The starting design is a 70-residue helical minibinder that lays its third helix across strands and loops of an AbfB domain-containing protein from Streptomyces, with its second helix alongside.

Target sequence: MSLGEVWYATIEAASWSGDGMAWYVRHRYWLAYLEKHPIAGDKRDASFLLVPGLADERHFSFRATNPGLENQHLRNEGGRLKLQHHFEGDELYEQDATFEMTPCLAIKDIGPGVSFRSHNHPDLFMRYKSVEQPPAPAEMWMEDFQEAGGQNYRMSFSFRLIPGLYH

Starting binder sequence: MTLSELREFLQEVVDDPEDSGEATRDVAQDNLDVLDELSDDEIDESLFAAIVATARVIERARARRRRRRR

Predicted structure:
Amino acid sequence: MSLGEVWYATIEAASWSGDGMAWYVRHRYWLAYLEKHPIAGDKRDASFLLVPGLADERHFSFRATNPGLENQHLRNEGGRLKLQHHFEGDELYEQDATFEMTPCLAIKDIGPGVSFRSHNHPDLFMRYKSVEQPPAPAEMWMEDFQEAGGQNYRMSFSFRLIPGLYH
Amino acid sequence: MTLSELREFLQEVVDDPEDSGEATRDVAQDNLDVLDELSDDEIDESLFAAIVATARVIERARARRRRRRR
Repeated sequence: MSLGEVWYATIEAASWSGDGMAWYVRHRYWLAYLEKHPIAGDKRDASFLLVPGLADERHFSFRATNPGLENQHLRNEGGRLKLQHHFEGDELYEQDATFEMTPCLAIKDIGPGVSFRSHNHPDLFMRYKSVEQPPAPAEMWMEDFQEAGGQNYRMSFSFRLIPGLYH
Repeated sequence: MTLSELREFLQEVVDDPEDSGEATRDVAQDNLDVLDELSDDEIDESLFAAIVATARVIERARARRRRRRR
């Protein structure tokens, strides 16, 4: 199945900062961050295998591609996106690690983008948040979307899938 | 994948609610709108690759759904 084969993908923020630099979702020390190009260290940290959703095969899970991290997935735990090992039969893990791809929440002047909704918490969407002054990378969270938010807030929920930085 | 194949696939997704849910079809329509609003010259390699990646995710989900209904 040529078009339907599972490929390595990187999750890129749909908006660049004013300097046009790309920002990528990556894991570091078991936590997910949004980090500016070029990401430090191993490009595999930003390359995920998109697999059928662990709780719902109509949706998706993001599996790490680093050697030795087999069966690790992005998981919503308490709102923080983390990389965690999947123990077979852990239903909560499987639900926490399953995401639906939806139209992006940003206002439509940015080109193509998507947002990622939690399978088991459908009011929550993947987003990035700055936690400290630069140069700290932004953290990846799952948060309830507030319609009153402006375009920058909305952009923090909006992403593109691109070919994986490593593949 | 060519631009023509990409357009054809996305249109097929939009037109077939049996194989894809509403959110997925809306994503496909958004990407079609981008491809239709831009001339071929305005569709750079990065933009094209992003739309292709999205389309492939959709295609894999559709293929799984179709196989289950056979």

At the center, binder Val57 sits among the target's hydrophobic Leu50, Phe60, Met101 and Leu161. From helix 2, binder Val27 covers the target's Met101 to Pro103 stretch, while binder Arg64 and Arg68 reach target Glu57 from the end of helix 3. All structures and outcomes here are computed rather than measured, so every effect on binding is a prediction.

## Positions 50 and 64

What does A50T+R64Y do to the starting design?

Result: The variant ranks better and becomes the best design so far. Where binder Ala50 only grazed the surface, Thr50 rests against target Pro112 and Arg160. Binder Tyr64 keeps the arginine's contact with target Pro52 but loses its hydrogen bond to the Glu57 backbone. Fuller packing at position 50 may explain the gain, though neither substitution is tested alone.

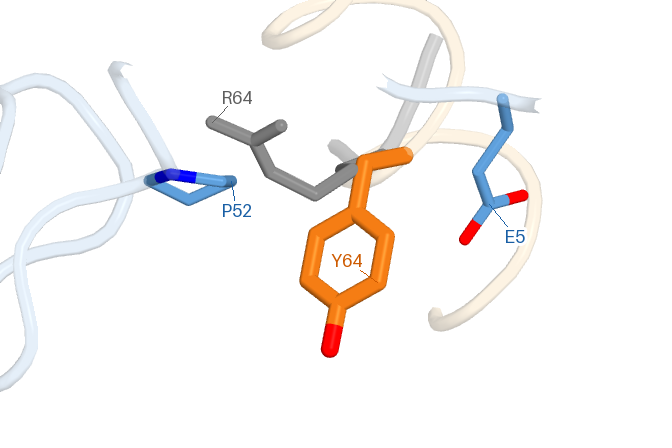
R64Y near target Glu5 and Pro52, with the old binder laid onto the new pose, the old side chain gray, the new one orange and target residues blue. Here and below, any dashes link polar atoms that lie close in one sampled model; the description keeps to bonds found in a majority of the models.

## Positions 54 and 60

How does T54Y+R60K fare in helix 3?

Result: It ranks worse and is dropped. Binder Tyr54 reaches beyond target Met101 to Pro112, Val114 and Leu161, while Lys60 trades the arginine's contact with target Trp7 for a hydrogen bond to the Glu5 backbone. Binder Ala53 and Val57 lose target Ile162 and Leu161, respectively, suggesting that the bulky ring displaces its neighbors.

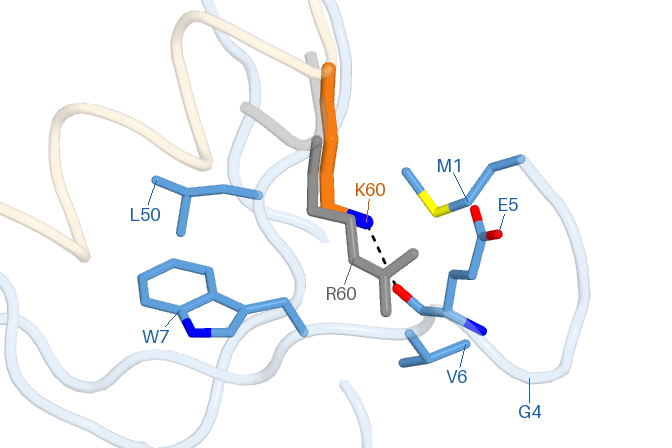
R60K with target Glu5, Val6 and Trp7.

## Positions 27 and 64

What follows from V27T+Y64K?

Result: This pair ranks worse than the best design so far. Binder Thr27 hydrogen-bonds to the backbone of target Met101 but gives up the valine's contacts with Thr102, Pro103 and Val114. Binder Lys64 touches target Pro52, as tyrosine did. The new polar bond may not repay the lost nonpolar contact.

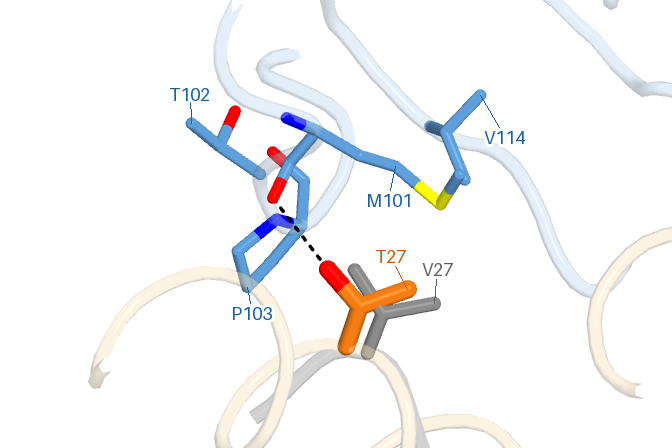
V27T with target Met101, Thr102, Pro103 and Val114.

## Position 57

What happens when V57F puts a ring at the center of the interface?

Result: The design ranks worse, so valine stays. Binder Phe57 keeps target Leu50 and Leu161 but exchanges Trp7 and Phe60 for Tyr8, Ala9 and Ile162. Both side chains are hydrophobic, so shape is the likely cause: the ring seems unable to sit where the compact valine does.

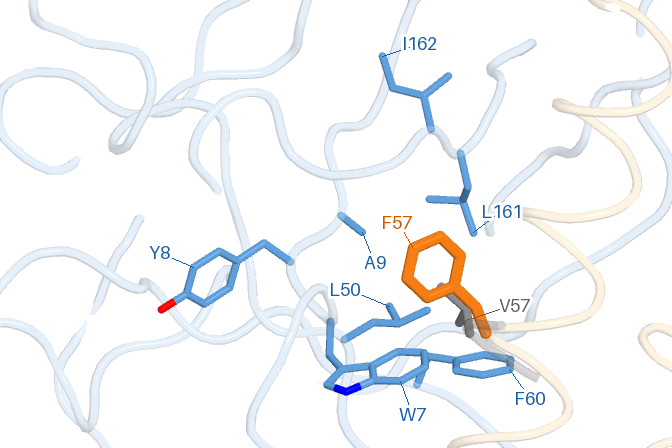
V57F among target Trp7, Tyr8, Leu50, Phe60 and Leu161.

## Positions 21 and 50

How do the added negative charges of G21E+T50D compare?

Result: They rank worse and are not kept. Binder Glu21, in a loop, forms a salt bridge with target Arg58, which glycine hardly reached. Binder Asp50, however, loses the threonine's contacts with target Pro112 and Arg160 and lies near target Glu12. Repulsion and lost packing plausibly outweigh the new bridge.

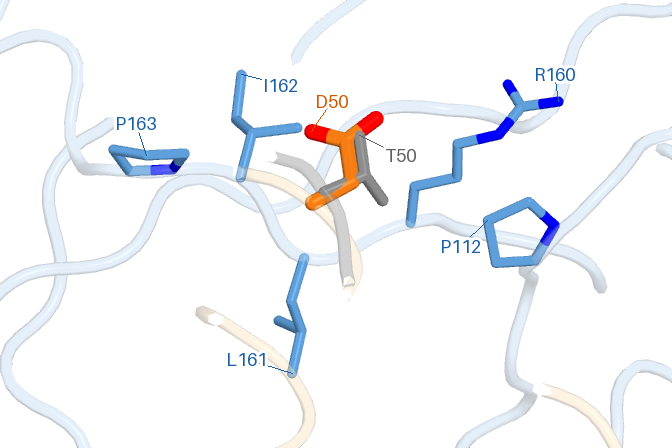
T50D with target Pro112, Arg160 and Leu161.

## Positions 30 and 67

Where does D30Y+R67K land?

Result: It ranks worse than the best design so far. Binder Asp30 only brushed target Pro103, whereas Tyr30 leans on target Pro112 and hydrogen-bonds to the Gly111 backbone. Binder position 67 has no consistent partner with either side chain. These contacts do not explain the decline.

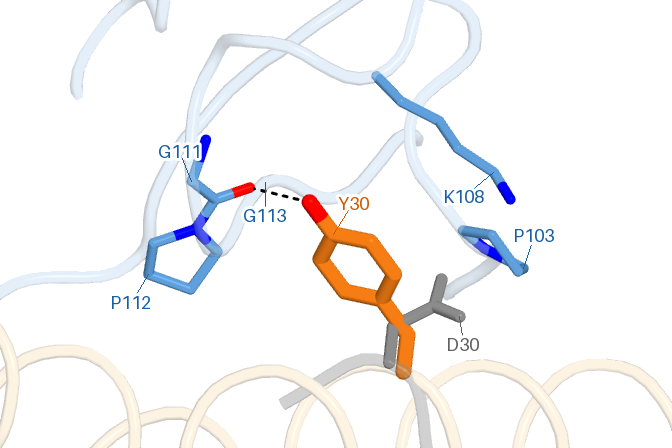
D30Y with target Pro103, Lys108, Gly111 and Pro112.

## Positions 47 and 65

What comes of the phenylalanines in L47F+R65F?

Result: The ranking is about the same, and neither is carried forward. Binder Phe47 keeps target Pro112 and adds Gly111, while binder Phe65 keeps target Arg58 and adds Glu57. Extra contact with these outlying loops appears to offer little.

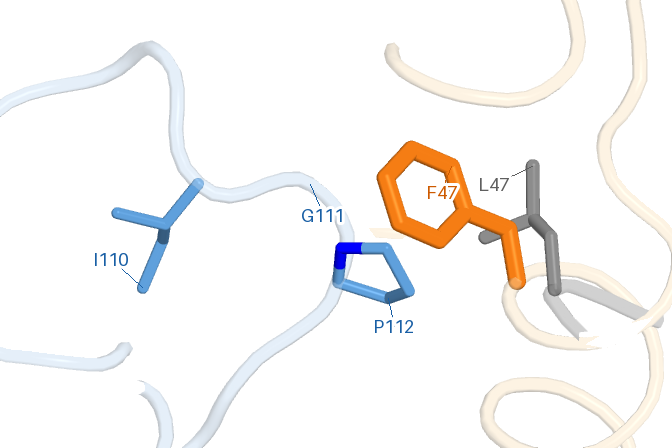
L47F with target Ile110, Gly111 and Pro112.

## Position 53

What is the effect of A53V?

Result: The variant ranks better, and Val53 joins the best design so far. Binder Ala53 touched target Trp7 and Ile162, whereas valine lies against Leu161, Ile162 and Pro163. Other contacts shift too, with binder Val57 gaining target Met101 and losing Leu50. The gain belongs to this single substitution, probably because a small branched side chain fits the nonpolar strand more fully than a methyl group.

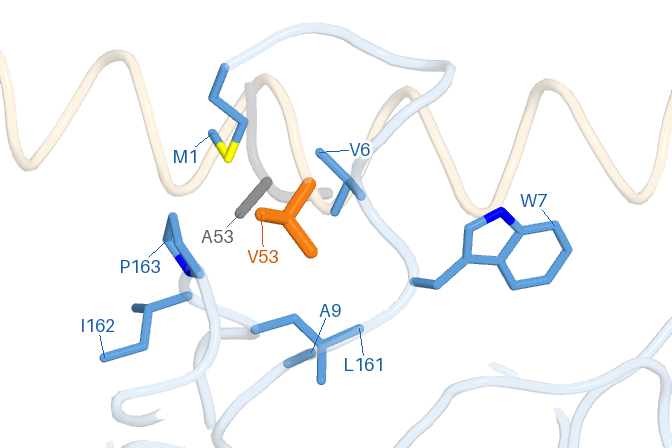
A53V with target Trp7, Leu161, Ile162 and Pro163.

## Positions 61 and 64

How does the design respond to A61S+Y64R, which returns position 64 to arginine?

Result: It ranks better, and both substitutions are kept. Binder Ser61 hydrogen-bonds to the backbone of target Arg58, a residue alanine merely touched. Where binder Tyr64 lay against target Glu57 and Arg58, Arg64 contacts target Pro52 and Glu57 and hydrogen-bonds to the Glu57 and His59 backbones. Binder Arg68 also gains a salt bridge with target Glu57. This loop seems to suit hydrogen-bond donors, though the credit cannot be divided.

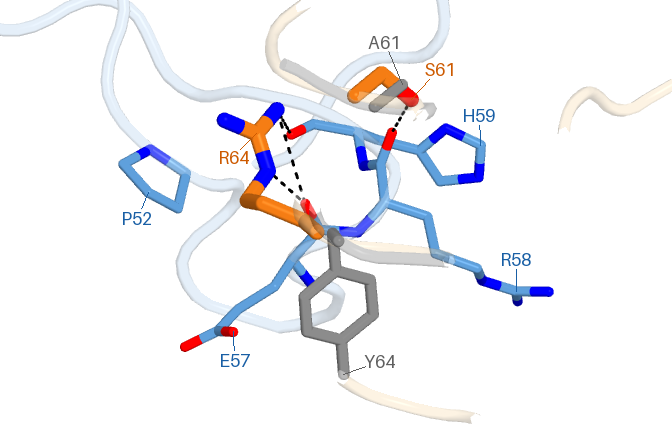
A61S+Y64R with target Pro52, Glu57, Arg58 and His59.

## Positions 1 and 56

What does M1W+R56N change?

Result: The pair ranks worse and is set aside. The binder's Met1 rested on the target's own Met1, a contact Trp1 scarcely maintains. Binder Asn56 settles against target Trp7, which arginine only skimmed. With contact lost at one site and gained at the other, the cause is unclear.

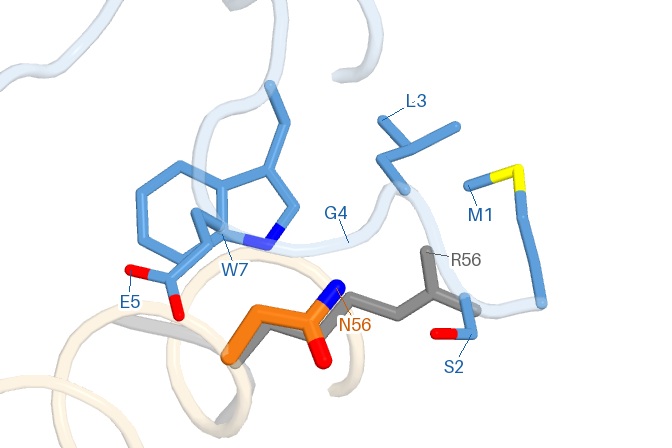
R56N with target Met1, Leu3 and Trp7.

## Position 59

Does removing a charge with E59Q alter the ranking?

Result: The variant ranks about level with the best design so far, so glutamate remains. Binder Gln59 makes fuller contact with target Leu3 than Glu59 did, but that contact near the target's N-terminus seems to count for little.

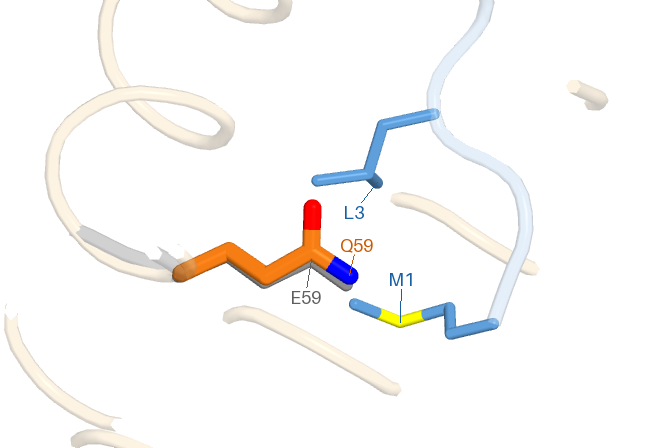
E59Q with target Met1 and Leu3.

## Positions 27 and 64 again

How do the smaller side chains of V27A+R64H fare?

Result: Together they rank worse. Binder Ala27 keeps target Thr102 and Pro103 but loses Met101. Binder His64 still touches target Pro52 and hydrogen-bonds to Glu57, yet the arginine's backbone bonds disappear, as does the bond from binder Ser61 to target Arg58. New hydrogen bonds between binder Thr24 and target Met101 apparently fail to compensate.

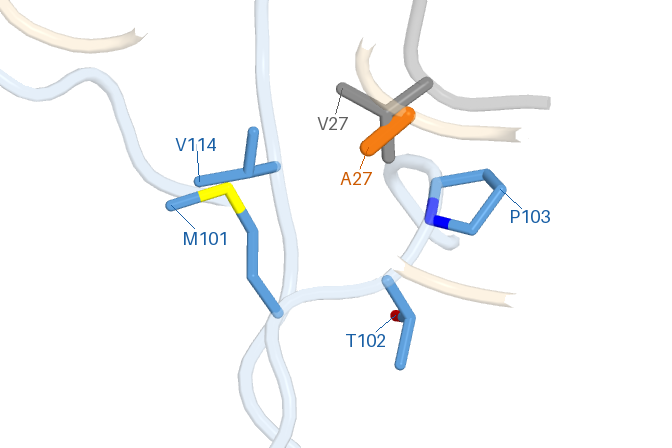
V27A with target Met101, Thr102, Pro103 and Val114.

## Position 54

What happens with T54A alone?

Result: Alanine ranks worse than threonine, which is retained. Binder Thr54 sits against target Met101, and the shorter Ala54 hardly reaches it. This suggests that covering the methionine contributes to predicted binding.

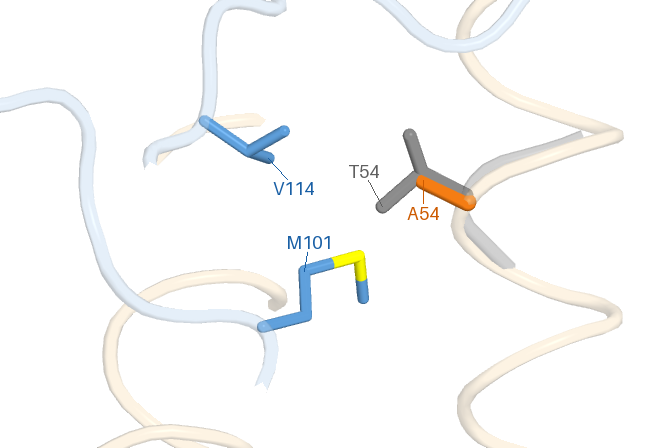
T54A with target Met101 and Val114.

## Position 26

What does lengthening an acidic side chain with D26E do?

Result: The ranking is essentially unchanged, and aspartate stays. Either binder residue lies against target Pro103 and carries the same charge, so the extra methylene appears to add nothing.

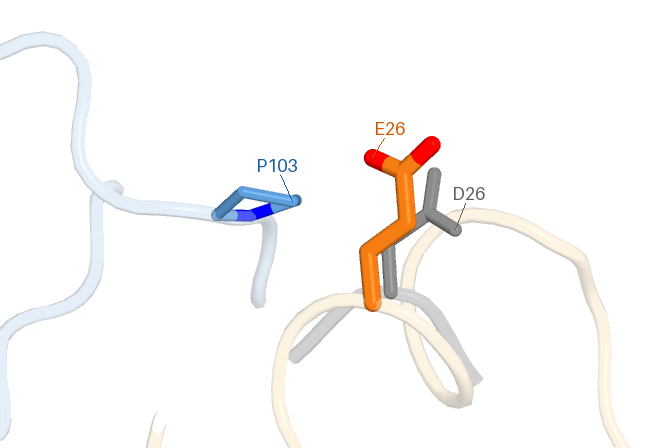
D26E beside target Pro103.

## Positions 30 and 59

How does D30E+E59M compare with the best design so far?

Result: It ranks far worse. Binder Glu30 and Met59 turn faint contacts with target Pro103 and Leu3, respectively, into firmer ones. Yet binder Thr54 and Val57 both lose target Met101, and binder Ser61 moves its hydrogen bond from the backbone of target Arg58 to that of Glu57. Contact at the edges may come at the expense of the center.

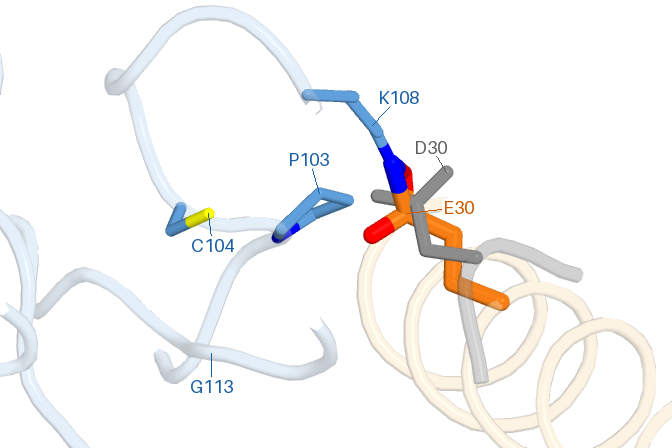
D30E with target Pro103, Cys104 and Lys108.

## Position 50

What follows when T50L replaces a small polar side chain with a larger nonpolar one?

Result: The design ranks far worse, and threonine stays. Binder Leu50 still touches target Pro112 and Arg160, but lacks the hydroxyl with which Thr50 now bonds to the target's Leu161 backbone. Binder Ala49 loses target Pro163, binder Thr54 loses target Met101, and binder Arg64 loses its bond to the target's Glu57 backbone. Both the hydroxyl and the small size probably help seat the helix.

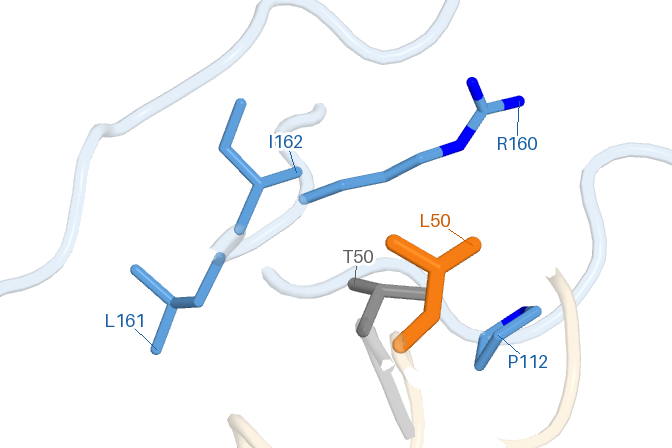
T50L with target Pro112, Arg160, Leu161 and Ile162.

## Positions 53 and 54

What does the added hydrophobic bulk of V53M+T54I bring?

Result: This variant ranks worse and is discarded. Binder Met53 keeps the valine's partners and adds target Trp7 and Ala9. Binder Ile54 leaves target Met101 for Pro112 and Val114. Losing that methionine contact could be the cost, as with T54A, although crowding at position 53 is also possible.

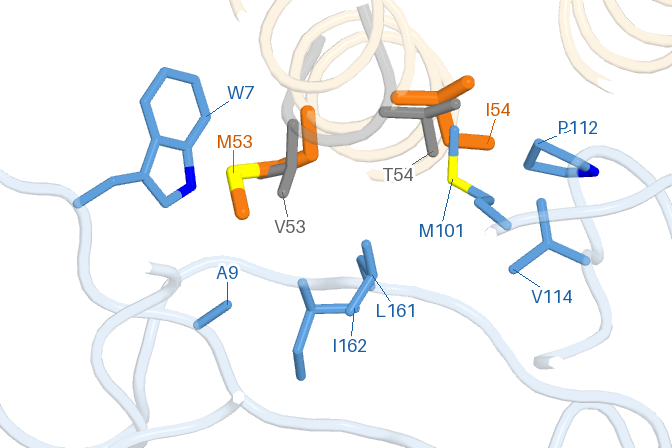
V53M+T54I with target Trp7, Met101, Pro112, Val114 and Leu161.

## Position 58

Does swapping isomers with I58L matter?

Result: Leucine ranks worse, so isoleucine remains. Both binder side chains touch target Met101, and the contacts do not account for the difference. The position of the branch may affect the fit.

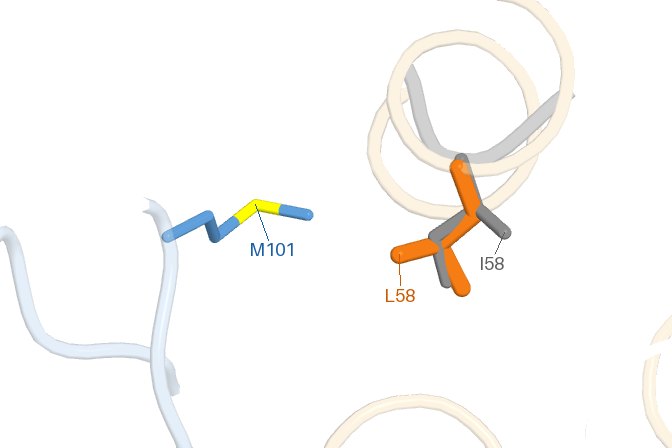
I58L beside target Met101.

## Position 30

How does D30E do on its own?

Result: It ranks worse and is not adopted. Binder Asp30 only grazes target Pro103 and Cys104, whereas Glu30 lies against target Pro103 and Lys108, which offers no clear reason for the decline. The drop is smaller than with D30E+E59M, suggesting that E59M adds to the cost in that pair.

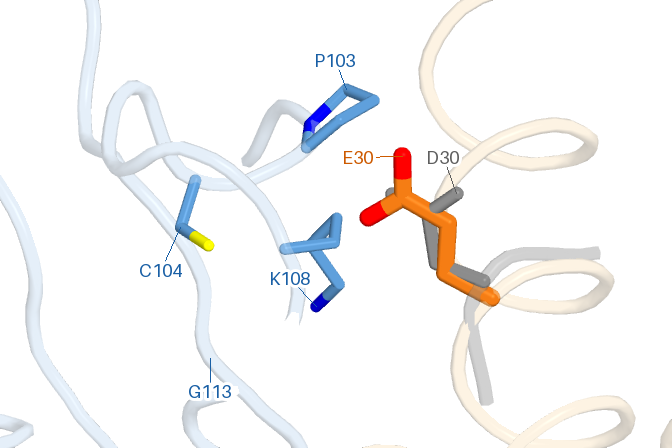
D30E with target Pro103, Cys104, Lys108 and Gly113.

## The overall best design

The best design carries A50T+A53V+A61S, with position 64 back at its original arginine. It ranks far better than the start, and its interface is predicted with confidence.

Final binder sequence: MTLSELREFLQEVVDDPEDSGEATRDVAQDNLDVLDELSDDEIDESLFATIVVTARVIERSRARRRRRRR

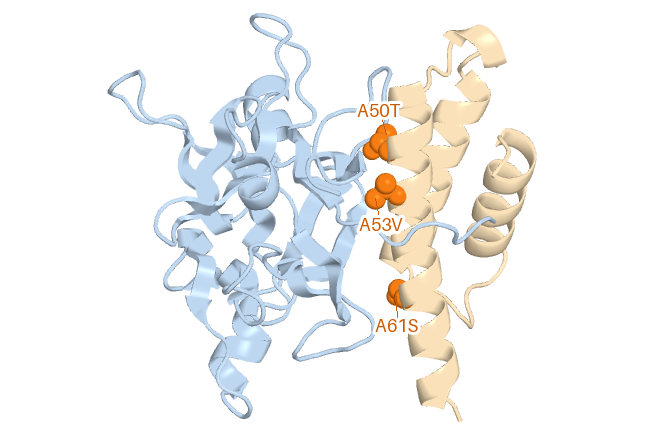
The final complex, with the target pale blue, the binder pale orange and side chains that differ from the start as orange spheres.

## What does this target want from a binder?

The predictions favor compact side chains over the target's hydrophobic strands. Binder Val27, Thr54, Val57 and Ile58, all branched close to the backbone, gather around target Met101, and every variant that alters one of them ranks worse. Valine also suits binder position 53, against target Leu161 to Pro163.

Beside this core, the predictions favor hydrogen bonds to the target's backbone. Small hydroxyl residues serve at binder positions 50 and 61, bonding to target Leu161 and Arg58. A long donor, binder Arg64, reaches the backbone of target Glu57 and His59, supported by a salt bridge from binder Arg68 to target Glu57.

They disfavor a ring at binder position 57, alanine at 54, leucine at 50 or 58, and glutamate at 30. Paired substitutions also caution against bulk at 54 and an acid at 50, near target Glu12. Extra contacts at the edges bring no predicted gain in these variants, so the favored design keeps target Met101 covered and the backbone hydrogen bonds intact.